Side-chain changes in a minibinder for a DKNYY family protein

The starting design is a 63-residue minibinder that lays two helices against a DKNYY family protein from Bacteroidota. All structures and outcomes here are computed, so every statement about binding is a prediction from a model of the interface, with no measurement behind it.

Target sequence (possibly one domain of the protein): MRKASYILITIGFIFISCRNDELKDNVWIGEYSTNDDREYYFSEENLISFENEEWVAKGVSLNYGEETRYGNQGMFSEQIVFNEDWTEEDPIEIYDIQTVGGDSLVLRSPNSDNFHVYRKLSEIAKRSENIDISGKQYVWSNNNFTDTIYFKENFEVLRKSSVQFSAPWQRIEFSGYDILFMYGDVPYVIQRKVGDTIFAKTFHKENIEHKFIELNKNVW

Starting binder: MKLKDLTIKELEILIKIMIEIIKKLYEMLDENEGDKEIRKEIRKELKAARLMLRKLFYVLIDK

Co-folded model of the target and the binder:
Amino acid sequence: MRKASYILITIGFIFISCRNDELKDNVWIGEYSTNDDREYYFSEENLISFENEEWVAKGVSLNYGEETRYGNQGMFSEQIVFNEDWTEEDPIEIYDIQTVGGDSLVLRSPNSDNFHVYRKLSEIAKRSENIDISGKQYVWSNNNFTDTIYFKENFEVLRKSSVQFSAPWQRIEFSGYDILFMYGDVPYVIQRKVGDTIFAKTFHKENIEHKFIELNKNVW
Amino acid sequence: MKLKDLTIKELEILIKIMIEIIKKLYEMLDENEGDKEIRKEIRKELKAARLMLRKLFYVLIDK
Repeated sequence: MRKASYILITIGFIFISCRNDELKDNVWIGEYSTNDDREYYFSEENLISFENEEWVAKGVSLNYGEETRYGNQGMFSEQIVFNEDWTEEDPIEIYDIQTVGGDSLVLRSPNSDNFHVYRKLSEIAKRSENIDISGKQYVWSNNNFTDTIYFKENFEVLRKSSVQFSAPWQRIEFSGYDILFMYGDVPYVIQRKVGDTIFAKTFHKENIEHKFIELNKNVW
Repeated sequence: MKLKDLTIKELEILIKIMIEIIKKLYEMLDENEGDKEIRKEIRKELKAARLMLRKLFYVLIDK
């Protein structure tokens, strides 16, 4: 009993410690929600970080940079609790948390088919230099499209293909990552700058990399 | 009709509408501090609106 009891307790602490290491020191970005045959549903929390021993998850809301704090309930709890009101601590949503394949974090509702999938951000993308985009114009492209885009200093973004329409943009730092919110809600993780080109990724079922090639003249 | 069938101009109009709706929903949250039932309904609408905005945006950048 005593030797077997010590072994079981030790094994338990080892498993808890390994899981904590996998969650800690990583930043997770929202990729998609719902199951295979349902309409795509994004979580309100664009990014989650499990910092320190407090298990604090943080999210950013549209246009205002609001942070939501969440906590793990208890030592062995594998749940995250979302507050209903950003200014109050009463929980409204509870999710079981699970890492999958070392690259994904899944939040599952215990009483429904709802789930949210987050992707682990690569350490390579951690910001090493400030990259300024405010007031600058770019050729913006990926494999499927090309456009000219202007990040105005007043936090409006314009596209040359649609000059009558402006949308908000926002820039934040989150746990060492440089996040550009396009249209106020769509996160792009700034990867690197090579010469006059900024590379950024957005997460939508698959990892899509975009290029922003700086223009040296005003084309508006 | 699927969102992929919309033109770029149609998508941009819908995106603008969704941005305005989302802004209004956040204003309604500010106007209703302390009323948990109303705020719960507003946040439900906000989740749906944010989902639609993201879908529209991802369809747009795939054009």

On the binder's first helix, E12 pairs with target R159, while I15, K16 and I19 rest on target F165. On the second, R50 and R54 form salt bridges with target D185, and F57, Y58 and I61 cover a largely hydrophobic patch that includes target W140 and V186. Each mutant is built on and compared with the template, the best design so far. Substitutions always refer to the binder.

L51Y/F57M is predicted to diminish binding sharply, and the mutant has no reliable pose. In the template, L51 lies against target Y40 and Y41, and F57 nestles among target W140, M182, Y183, V186 and Y188. Tyrosine may crowd the first site, or methionine may fill the second less well than a flat ring.

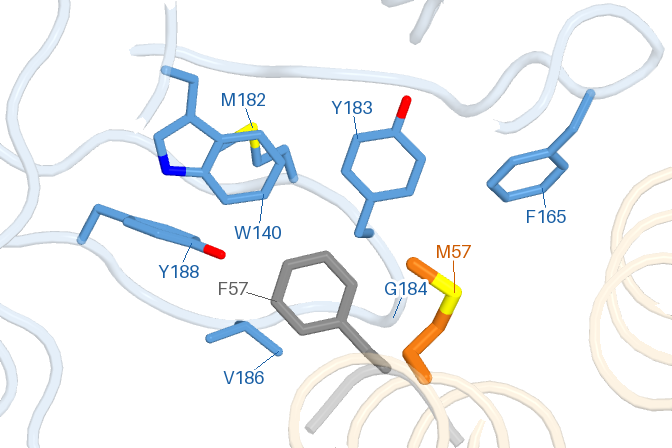
F57M near target W140, M182, Y183 and Y188, with the old side chain gray, the new one orange and target residues blue. Throughout, dashed lines are the polar contacts of just the one model drawn; the text goes by what most predictions agree on, which may be fewer bonds.

E12D is predicted to boost binding and becomes the template. Like the glutamate, this first-helix aspartate makes a salt bridge with target R159 and a hydrogen bond to target S162. Elsewhere, binder I19 gains target A167 and binder K55 loses target E39. The shorter acid may hold the same partners with less flexibility to give up, though the contacts alone don't explain the gain.

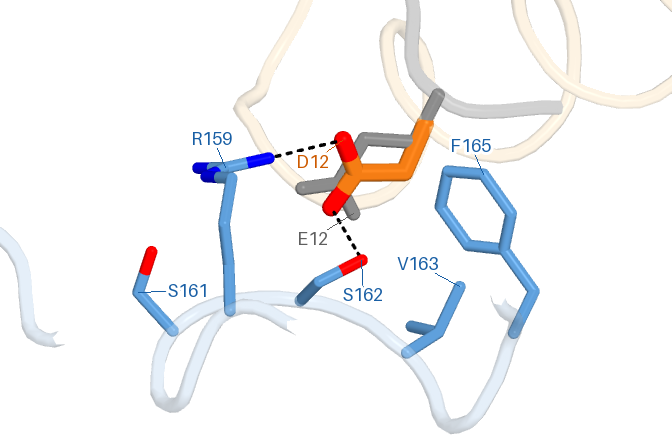
E12D beside target R159 and S162.

With F57Y, predicted binding is essentially unchanged, and the template stays. The pose is different, however. The ring leaves the pocket around target W140, lies against target F42 and G184, and hydrogen-bonds to target N63. The original pocket may accommodate a hydroxyl poorly, so this tie is weak evidence that the two rings are interchangeable.

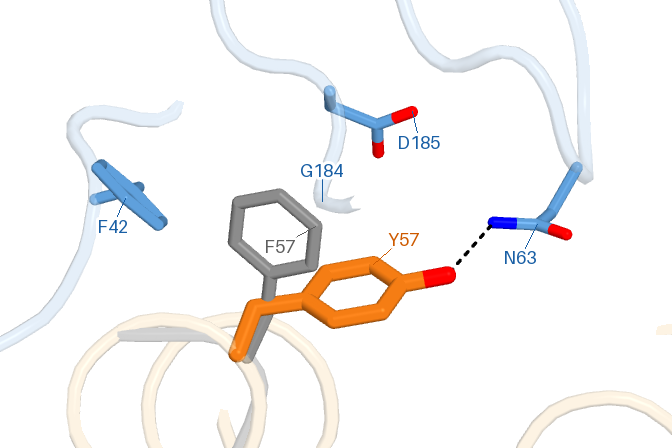
F57Y near target F42, N63 and G184, with the old binder laid onto the new pose.

D12E/L51N neither stabilizes nor destabilizes the modelled complex appreciably and is not kept. The restored glutamate still engages target R159 and S162. On the second helix, N51 gives up leucine's contact with target Y40, keeps target Y41 and adds a hydrogen bond to the backbone of target F42. Binder K55 also bonds to the backbone of target Y40. Since glutamate did less well than aspartate before, the asparagine may be making up the difference.

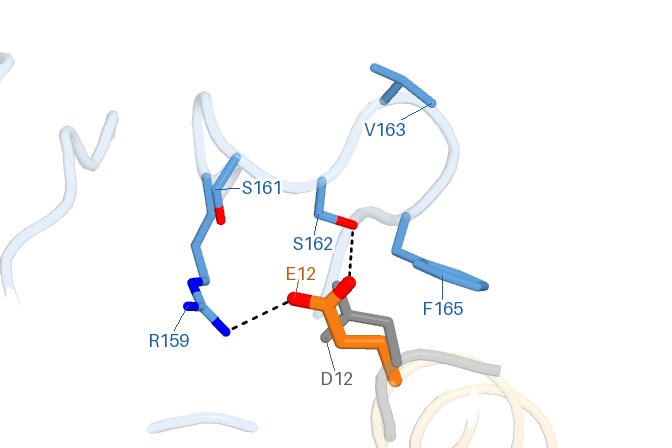
D12E beside target R159 and S162.

R50Q/R54H is predicted to destabilize the complex severely, leaving no dependable pose. Both arginines, a helical turn apart, form salt bridges with target D185 in the template. Glutamine is neutral and histidine is shorter and mostly uncharged, so the acid probably loses its charged partners.

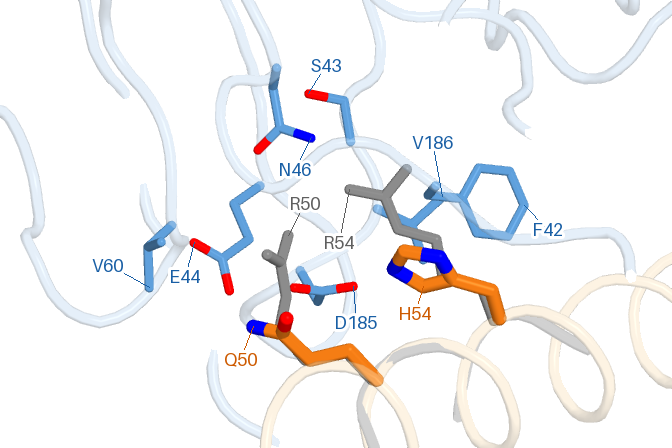
R50Q/R54H near target E44, N46 and D185, with the mutant laid onto the template's pose.

Y58M on its own is predicted to diminish binding greatly, and the binder cannot be placed with confidence. The tyrosine touches target F42, V186, T202 and H204 and hydrogen-bonds to that threonine. Methionine offers neither a broad ring nor a hydroxyl, and either loss could matter.

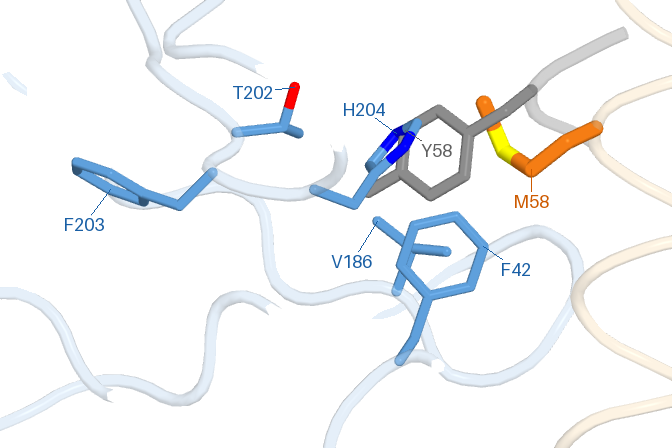
Y58M among target F42, V186, T202 and H204.

For L60P, the prediction is a strongly destabilized complex with no settled pose. L60 leans on target R159, but the likelier problem is the backbone. Proline lacks the amide hydrogen a helix uses and could distort the stretch carrying binder F57, Y58 and I61.

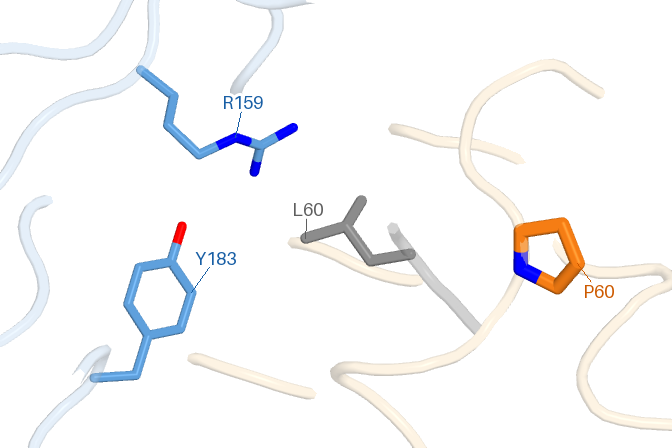
L60P near target R159 and Y183, with the mutant laid onto the template's pose.

L51N/L53F is predicted to stabilize the complex, and both substitutions join the template. N51 again touches target Y41 and bonds to the backbone of target F42. Where L53 only grazed target Y183 and D185, the phenylalanine packs against both and reaches target V186. Nearby, binder L60 replaces I61 against target F145, while binder I19 loses target A167. A new polar anchor and a better-filled gap are both plausible contributors, and neither is tested alone.

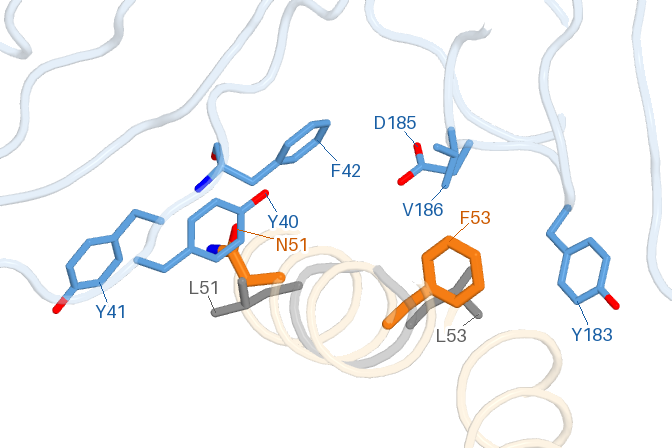
L51N/L53F with target Y41, F42, Y183, D185 and V186.

A steep drop in binding is predicted for I8V/R50G, which yields no trustworthy pose. I8 on the first helix only brushes target R159 and S161, whereas R50 rests on target F42 and pairs with target D185. Glycine removes that side chain and favors helices poorly, making it the likelier cause.

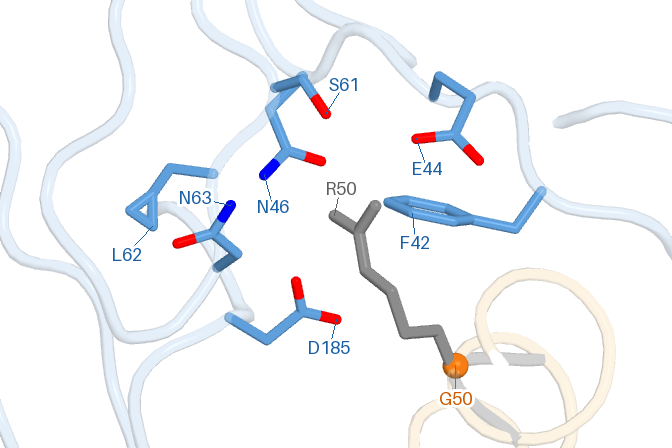
R50G near target F42, E44 and D185, with the mutant laid onto the template's pose.

R50Y/N51G is also predicted to diminish binding heavily. The pose shifts, with Y50 bonding to the backbone of target L62 and touching target D185 without a salt bridge. G51 loses the hydrogen bond to target F42 and scarcely reaches target Y41, and binder Y58 loses its bond to target T202. New first-helix contacts with target S61 and L62 apparently cannot make up for these losses.

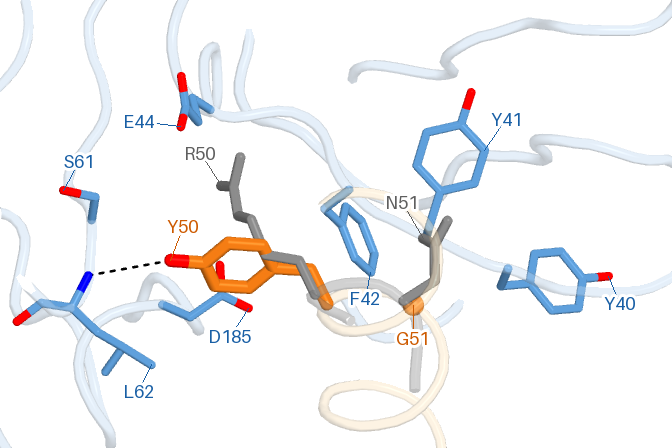
R50Y/N51G near target Y41, F42, L62 and D185.

F53Y/L60A is expected to destabilize the complex badly, and no convincing pose emerges. The tyrosine adds a hydroxyl where F53 fits against target Y183, D185 and V186, and alanine is probably too short to keep L60's contact with target F145. Either could be responsible.

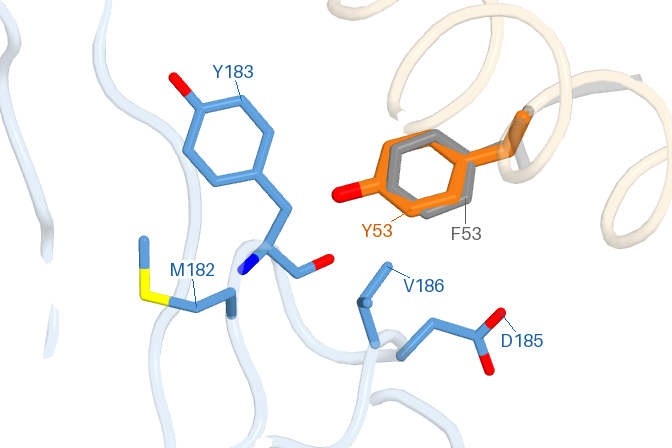
F53Y near target Y183, D185 and V186, with the mutant laid onto the template's pose.

K16Y/R39W leaves predicted binding about where it was and is not adopted. Y16 lies on target F165 as the lysine did. On the second helix, W39 keeps the arginine's contact with target W86 but loses its salt bridge to target E84. The first helix gains packing on target F165 and L62, which may offset that loss.

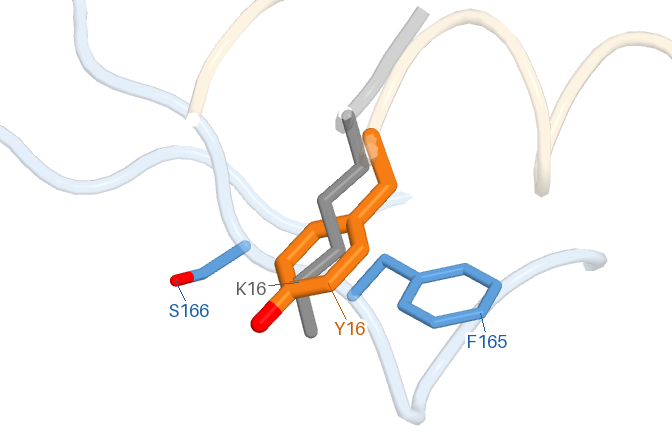
K16Y beside target F165 and S166.

R50K/F57W is predicted to cause a large loss of binding, with no reliable pose. Lysine keeps the charge that R50 offers target D185, though not arginine's flat, hydrogen-bonding tip. Tryptophan may be too bulky for F57's pocket between target W140 and Y188. The pair cannot show whether lysine alone would be tolerated.

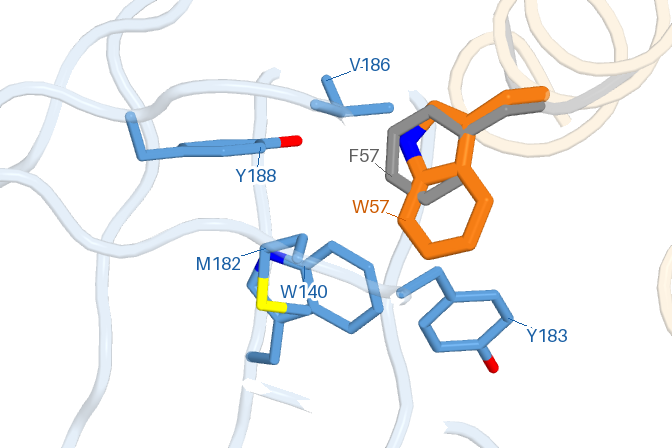
F57W among target W140, M182, Y183, V186 and Y188, with the mutant laid onto the template's pose.

Y26I/R54E is predicted to destabilize the complex drastically, and its placement is uncertain. Isoleucine cannot make Y26's hydrogen bond from the first helix to target N63. Probably more serious, R54 bonds to target N46 and to both the backbone and side chain of target D185, so glutamate would put one negative charge beside another.

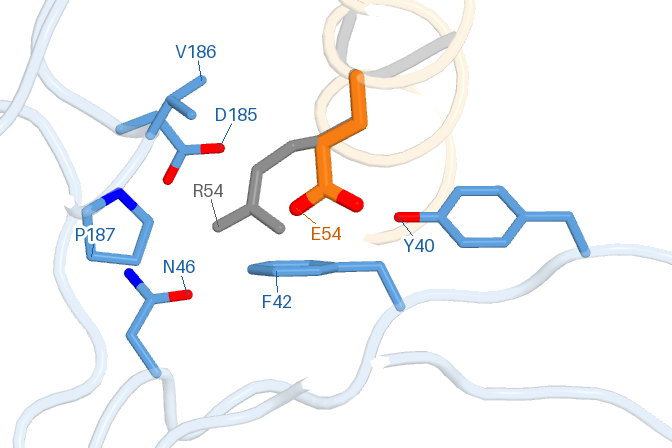
R54E near target F42, N46 and D185, with the mutant laid onto the template's pose.

R54I/K63S is predicted to diminish binding, though less drastically. I54 packs against target Y41 and F42 but gives up the arginine's polar bonds to target N46 and D185. Binder position 63, at the chain's tip, hardly touches target N144 either way, so the lost bonds at 54 are the likelier explanation.

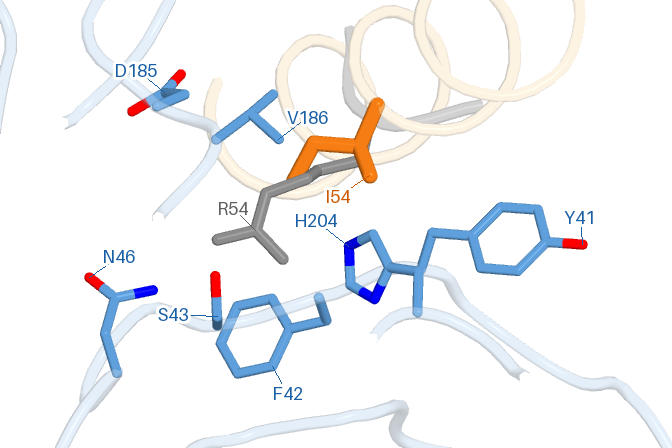
R54I near target Y41, F42, N46 and D185.

K23R/R54K is predicted to boost binding and becomes the new template. On the first helix, R23 packs against target Y64, which the lysine only skimmed. K54 loses contact with target V186 but keeps target F42, the hydrogen bonds to target N46 and the D185 backbone, and the salt bridge. Binder R50 also gains a bond to the backbone of target E44. Unlike histidine, glutamate or isoleucine, lysine preserves a long, positive side chain at 54, which may be why it fits. The gain could come from either substitution.

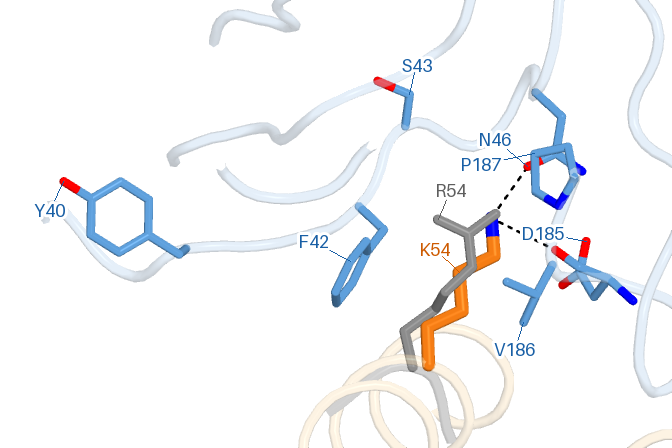
R54K near target F42, N46 and D185.

D62S makes no real difference to predicted binding, so the template is retained. Both residues, at the end of the second helix, only graze target N144. Binder R23 loses its packing on target Y64 without an evident penalty, which cautions against giving that contact much credit.

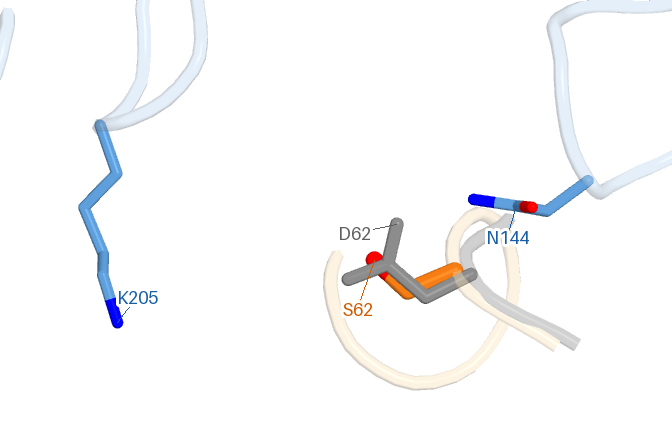
D62S near target N144 and K205.

The best design overall carries E12D/K23R/L51N/L53F/R54K and is predicted to bind far better than the start, with a confidently modelled interface.

Final binder: MKLKDLTIKELDILIKIMIEIIRKLYEMLDENEGDKEIRKEIRKELKAARNMFKKLFYVLIDK

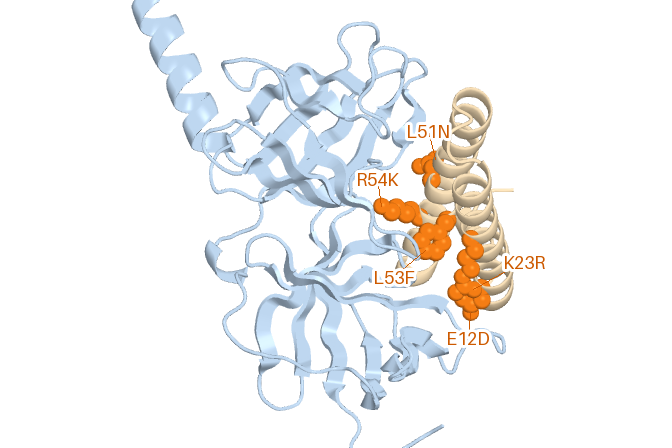
The final complex, with the target pale blue, the binder pale orange and side chains that differ from the start as orange spheres.

Against this target, the predictions favor a second helix that combines positive charge with aromatic packing. Binder positions 50 and 54 should face target D185, with arginine at 50 and lysine or arginine at 54. Phenylalanine suits 53, against target Y183, and 57, in the pocket by target W140. Tyrosine at 58 supplies packing and a hydrogen bond to target T202, and asparagine at 51 reaches the backbone of target F42. On the first helix, the models favor aspartate at 12 for target R159, while positions 16 and 19 cover target F165.

The predictions argue against methionine at 58 and proline at 60. With less certainty, because these came in pairs, they also argue against removing or reversing the charge at 50 or 54, glycine at 50 or 51, a hydroxyl at 53, and methionine or tryptophan at 57. Positions 16, 39 and 62 appear more forgiving.